# A minibinder for homeodomain phBC6A51-type domain-containing protein

Target sequence: MTRTDRHKKAMIEALNKNLGVITLACKEVGICRQTHYDWYKEDEKYRKAVDDVENIALDFAESMLHRRIKEGDTTAIIFYLKTKGKKRGYIERQELEHSGKDIIIEFKE

Starting binder: SKKQYFITALIGVSILQILDSEEGKKAKKKLIKKMGEEKFKKAKKNIKEFAILVLEDDEDKYIEMIEEVVKNILEFMEELKKSQ

Predicted structure:
């Protein structure tokens, strides 16, 4: 296992510990963000591992949002709508549609 | 990408609302006892402020907060897990 391979593994572990936040994971491992982005572009295995961490964090957030939507909490709905306008989270919105049908209709683009 | 900050903000806001609900009542009491009421209120304020800054896309400001906010969120999540 090379030094680079150890750093890539450590980076994935750090991402898991820090809600997928790249800047915190890089700080923990001691690499710069550009090194992470270079690995992400060039190494398919690393890219897939990073995407898996992000998808797990997103699934967790959507699970929490789904609970808030089912309880009819308008604050969570407003927060989701405002972030939709600034992020390209269309796929995430469709996944929530399967879980919280009545409210997700309002989030259609 | 900025997706990670959006996810963090959503998790943070949701955790605060759970802590204020009946489900989170026991965990909230333990957190206040453990960290003190002033630190607990500051942690909640940090999470709320971070979420607002993410919505406003004020990256320079929310990047400064991210380390403390993630630390606050993880501490609240741990106590919620223990109380379940």

All structures and effects on binding described here come from a prediction model, not from laboratory measurement.

## Histidine in place of Leu10, methionine in place of Leu74

Leu10, on the binder's first helix, packs against target Ala61, Leu65 and Phe79, while Leu74, on its fourth, meets target Leu19. The pair of mutations is computed to be unfavorable, with no reliable binding arrangement. Polar histidine may suit this oily patch poorly, though methionine could contribute.

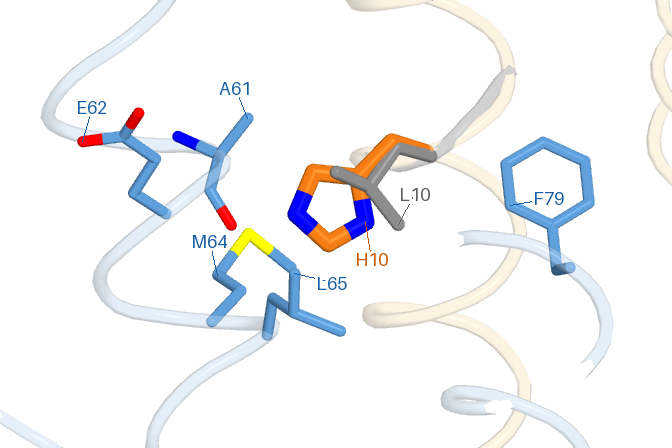
Histidine (orange) in place of Leu10 (gray), overlaid on the earlier pose near target Ala61, Leu65 and Phe79 (blue). Each close-up shows one of several predicted models, with close polar atoms joined by dashes; a bond that most other predictions lack is treated as absent in the text.

## Proline in place of Ile15

The binder's Ile15 rests against target Met64. Proline here is computed to be unfavorable, and the binder's placement becomes uncertain. Lacking a backbone amide hydrogen, proline probably distorts the first helix.

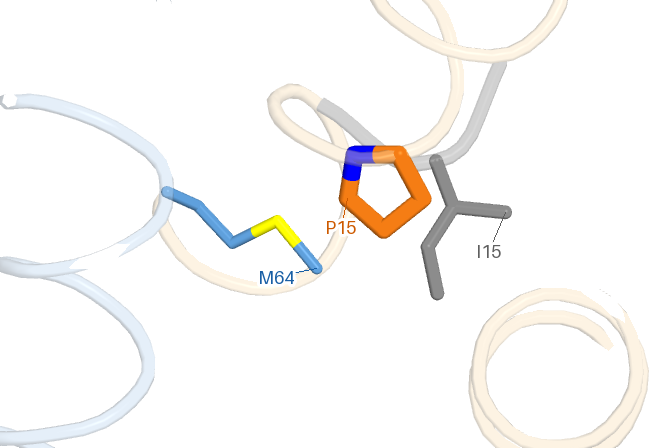
Proline in place of Ile15, near target Met64.

## Tyrosine in place of Leu10 and Glu67, glutamate in place of Asp57

Besides Leu10, this variant alters binder Glu67, which touches target Leu24 and forms a salt bridge with Lys27, and Asp57, a loop residue without a steady partner. It is computed to be unfavorable and has no dependable pose. Crowding at position 10 and removal of the charge pair are both plausible causes.

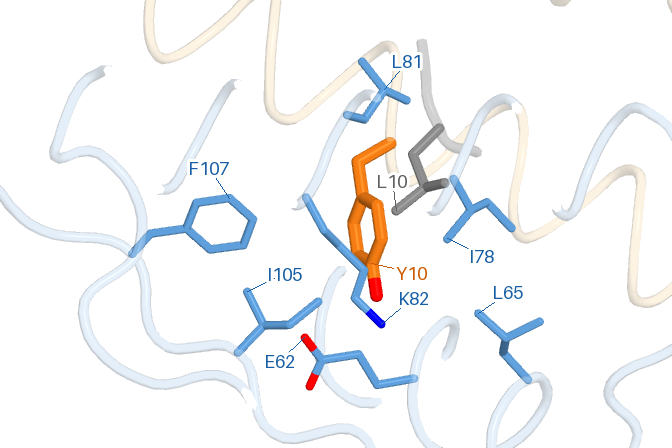
Tyrosine in place of Leu10, with target Leu65, Ile78, Leu81 and Phe107.

## Threonine in place of Ile11, histidine in place of Glu56, phenylalanine in place of Ile66

Binder Ile11 lies against target Phe60, Ala61 and Met64, and Ile66 against Val21 and Leu24; Glu56 has no consistent contact. Together the mutations are computed to be unfavorable, leaving the complex ill defined. Threonine may bring an unpaired hydroxyl into a nonpolar site, or phenylalanine may be too large.

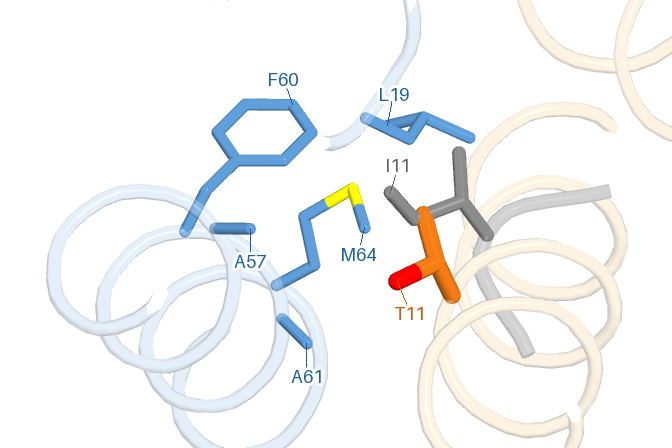
Threonine in place of Ile11, near target Phe60, Ala61 and Met64.

## Asparagine in place of Lys3, phenylalanine in place of Leu10

Binder Lys3 only grazes target Leu58, whereas Leu10 sits among Ala61, Leu65 and Phe79. The computed effect is unfavorable, with no trustworthy pose. Phenylalanine is hydrophobic too, so shape may matter at position 10, although asparagine's role is unresolved.

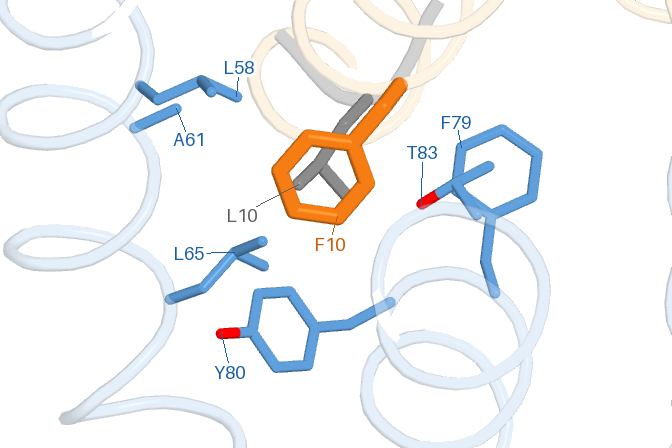
Phenylalanine in place of Leu10, near target Ala61, Leu65 and Phe79.

## Lysine in place of Glu23, tyrosine in place of Glu56, valine in place of Leu74

Glu23, in a binder loop, forms a salt bridge with target Arg67. Leu74 touches target Leu19, and Glu56 lacks a steady partner. This combination is computed to be unfavorable and does not dock convincingly. Lysine could repel Arg67, and the shorter valine may fall short of Leu19.

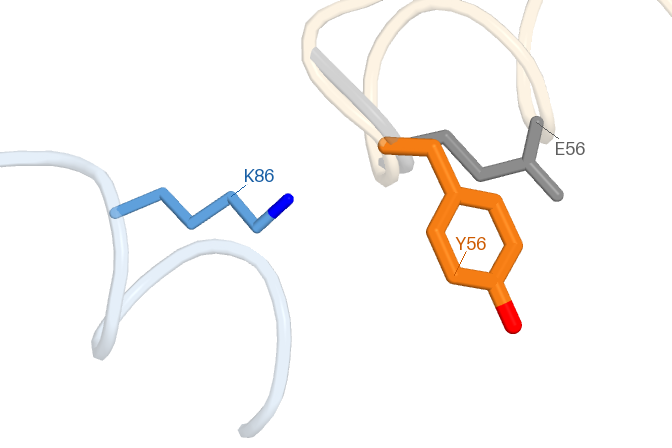
Tyrosine in place of Glu56, overlaid on the earlier pose near target Lys86.

## Arginine in place of Lys3, histidine in place of Phe6, tyrosine in place of Leu74

Binder Lys3 brushes target Leu58, Phe6 leans on Thr83, and Leu74 on Leu19. The variant is computed to be unfavorable, without a settled arrangement. All three variants altering Leu74 lose ground, suggesting that leucine fits there, but none changes it alone.

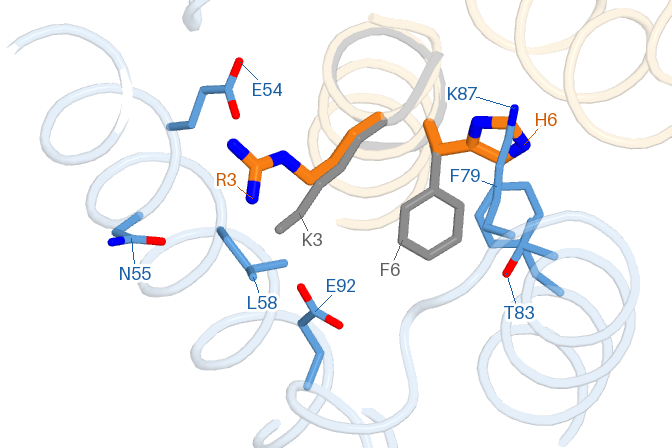
Arginine in place of Lys3 and histidine in place of Phe6, overlaid on the earlier pose near target Leu58 and Thr83.

## Tryptophan in place of Val70

Val70, on the binder's fourth helix, nestles among target Asn18, Leu19 and Leu24. Tryptophan is computed to be unfavorable, and no credible pose emerges. Its double ring probably overfills a space suited to valine.

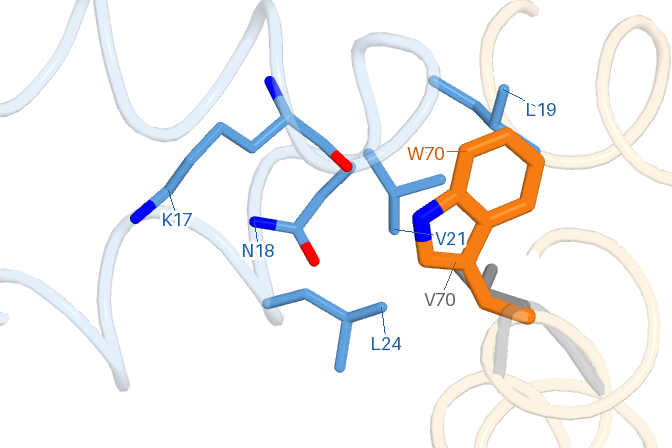
Tryptophan in place of Val70, overlaid on the earlier pose near target Asn18, Leu19 and Leu24.

## Arginine in place of Phe6

The binder's Phe6 packs against target Thr83. Arginine is computed to be roughly neutral, so the starting design remains the incumbent. The new side chain hardly reaches Thr83, suggesting that the aromatic contact contributes little.

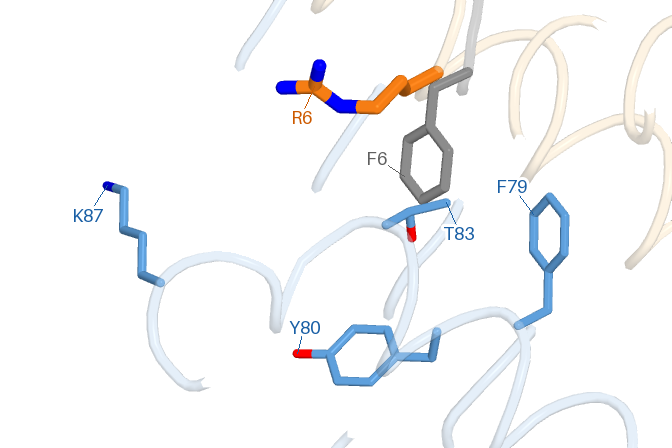
Arginine in place of Phe6, near target Phe79, Thr83 and Lys87.

## Isoleucine in place of Leu10, lysine in place of Glu56, methionine in place of Ile66

Binder Leu10 and Ile66 engage separate target patches, around Phe79 and Val21 respectively, while Glu56 engages neither. Although the two interface mutations are conservative, the set is computed to be unfavorable, with an uncertain pose. Isoleucine branches nearer the backbone than leucine and may fit differently, but the other mutations could equally be responsible.

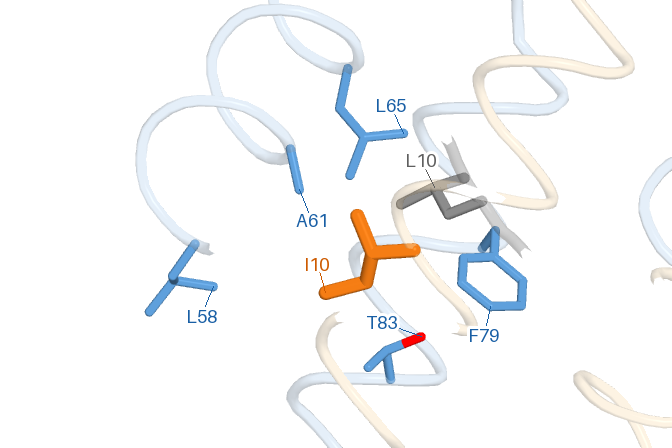
Isoleucine in place of Leu10, near target Ala61, Leu65 and Phe79.

## Valine in place of Thr8, isoleucine in place of Val13

On the binder's first helix, Thr8 skims target Leu19 and Val21, and Val13 makes no lasting contact. The pair is computed to be favorable and becomes the incumbent. Val8 still only skims those residues, but Ile13 now reaches target Phe79. That added nonpolar packing is a likely explanation, though the mutations are not tested separately.

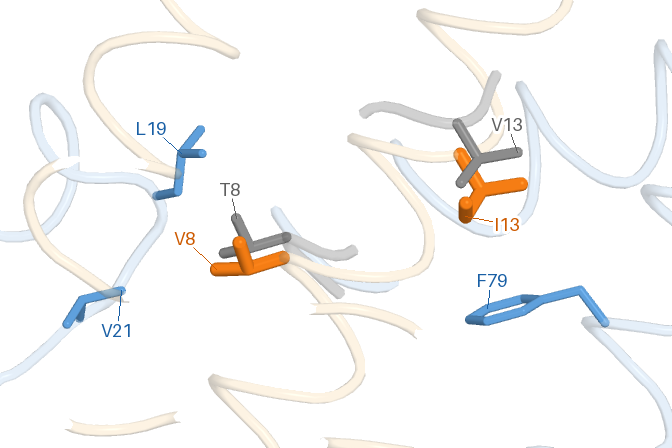
Valine in place of Thr8 and isoleucine in place of Val13, with target Leu19, Val21 and Phe79.

## Leucine in place of Gln17

In the incumbent, binder Gln17 touches target Thr75. Leucine is computed to be strongly favorable and is carried forward. It packs against both Thr75 and Ala76, while binder Lys3 gains contact with target Glu54. Covering the methyl groups of Thr75 and Ala76 with a hydrocarbon probably costs less than burying a polar amide there.

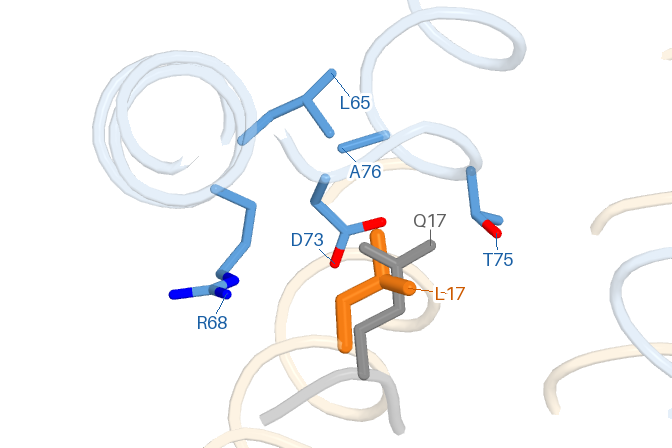
Leucine in place of Gln17, near target Arg68, Thr75 and Ala76.

## Tyrosine in place of Ile18

Binder Ile18 spans target Met64 and Arg68. The mutation is computed to be unfavorable. Tyrosine keeps Met64 but loses Arg68, and contacts shift along the helix: binder Ile11 and Ser14 leave Met64 for Ala57 and Ala61 respectively, and Ile7 loses Ala57. The ring may nudge the helix out of its preferred seat.

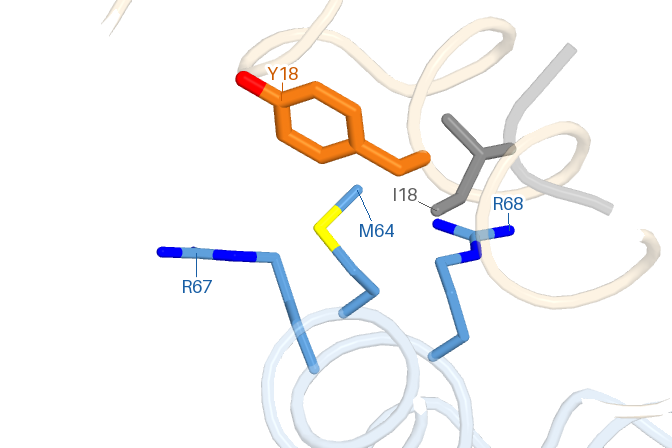
Tyrosine in place of Ile18, near target Met64, Arg67 and Arg68.

## Leucine in place of Phe6 and Ile11, glycine in place of Ser14

In the incumbent, binder Phe6 grazes target Thr83, Ile11 meets Ala61 and Met64, and Ser14 meets Met64. These mutations are computed to be favorable, giving a new incumbent.

Leu6 packs against Thr83, Leu11 bridges target Leu19, Phe60 and Ala61, and Gly14 lightly touches Met64 and Leu65. Binder Leu10 trades Ala61 for Thr83, while binder Lys3 and Ile52 lose target Glu54 and Ile104. Glycine usually weakens helices but may let this one settle closer; no single mutation can be credited.

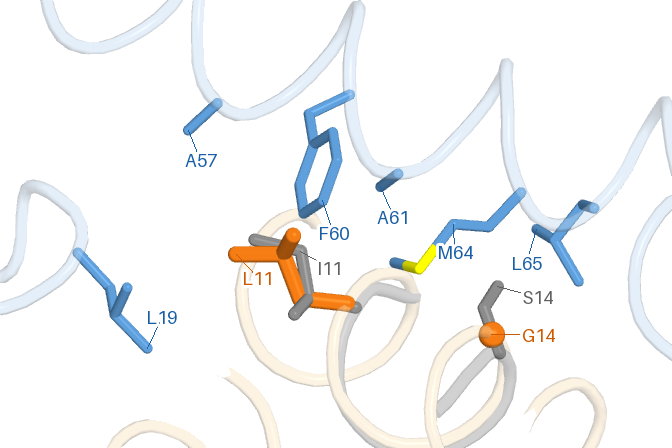
Leucine in place of Ile11 and glycine in place of Ser14, near target Leu19, Phe60, Ala61 and Met64.

## Valine in place of Leu10, arginine in place of Lys48, leucine in place of Val70

Binder Leu10 now contacts target Phe79 and Thr83, Lys48 on the third helix lies against Phe107, and Val70 meets Asn18, Leu19 and Leu24. The result is computed to be strongly unfavorable, with no reliable pose. Valine may leave a gap at position 10 while leucine crowds position 70; arginine's share is unknown.

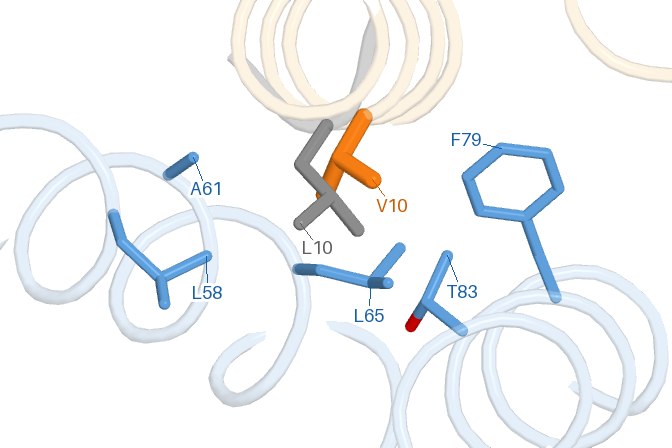
Valine in place of Leu10, near target Leu65, Phe79 and Thr83.

## Tryptophan in place of Glu23

The binder's Glu23 still pairs with target Arg67. Tryptophan here is computed to be strongly unfavorable. It packs against Arg67, and elsewhere binder Lys3 gains a salt bridge to target Glu54, Lys44 touches Glu109, and Lys48 hydrogen-bonds to the Phe107 backbone. These gains apparently cannot make up for the lost charge pair, which fits the earlier variant containing Lys23.

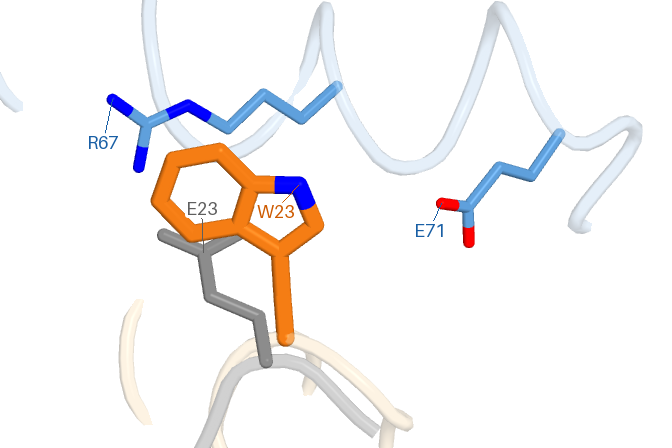
Tryptophan in place of Glu23, near target Arg67 and Glu71.

## Leucine in place of Lys44, glutamate in place of Lys48, methionine in place of Leu55

On the binder's third helix, Lys44 hydrogen-bonds to the backbone of target Lys108, Lys48 rests on Phe107, and Leu55 meets Phe79, Lys82 and Thr83. Changing all three is computed to be strongly unfavorable and leaves the placement unresolved. Removing both lysines may release the target's tail, though methionine could also disturb packing.

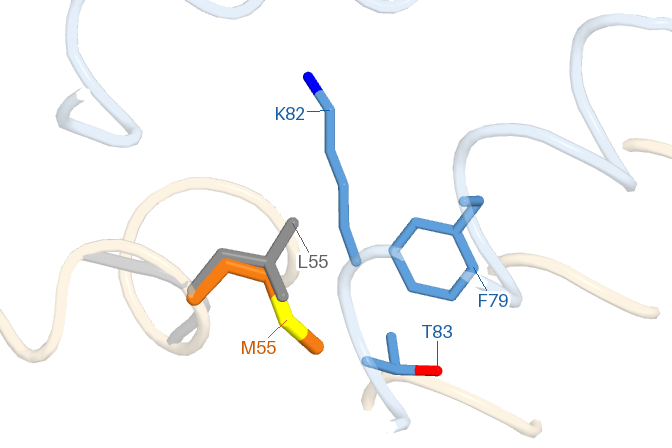
Methionine in place of Leu55, overlaid on the earlier pose near target Phe79, Lys82 and Thr83.

## The final design

The best design carries Leu6, Val8, Leu11, Ile13, Gly14 and Leu17. It is computed to be far more favorable than the start, with a confidently modelled interface.

Final sequence: SKKQYLIVALLGIGILLILDSEEGKKAKKKLIKKMGEEKFKKAKKNIKEFAILVLEDDEDKYIEMIEEVVKNILEFMEELKKSQ

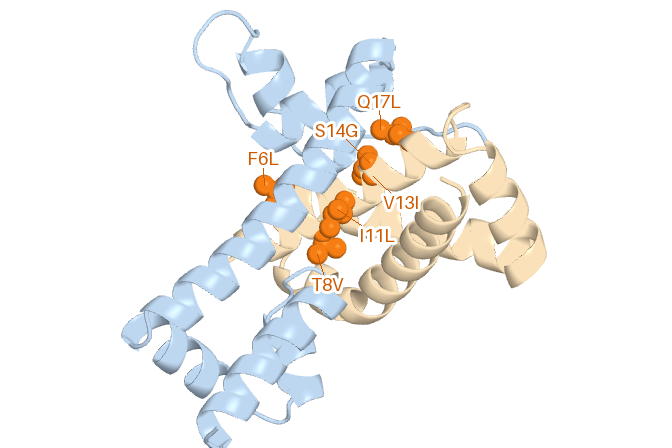
The final complex, with the target pale blue, the binder pale orange and the mutated side chains as orange spheres.

## What the predictions favor

The predictions favor an aliphatic face on the binder's first helix. Leu10 and Ile13 cover target Phe79, Leu11 reaches Leu19, Phe60 and Ala61, and Ile15 and Ile18 meet Met64. The clearest single gain is leucine at position 17, against target Thr75 and Ala76. Position 6 appears more tolerant, and glycine is acceptable at 14.

On the fourth helix, compact Val70 and nonpolar Ile66 and Leu74 cover target Leu19, Val21 and Leu24. On the third, Leu55 meets target Phe79, while Lys44 and Lys48 contact the tail. Glutamate is favored at binder position 23, opposite target Arg67; Glu67 likewise pairs with target Lys27, though its value is not isolated.

The models disfavor proline at binder position 15, tyrosine at 18, and tryptophan at 23 or 70. Replacing Leu10 or Leu74 also looks risky, although that evidence comes entirely from combined mutations.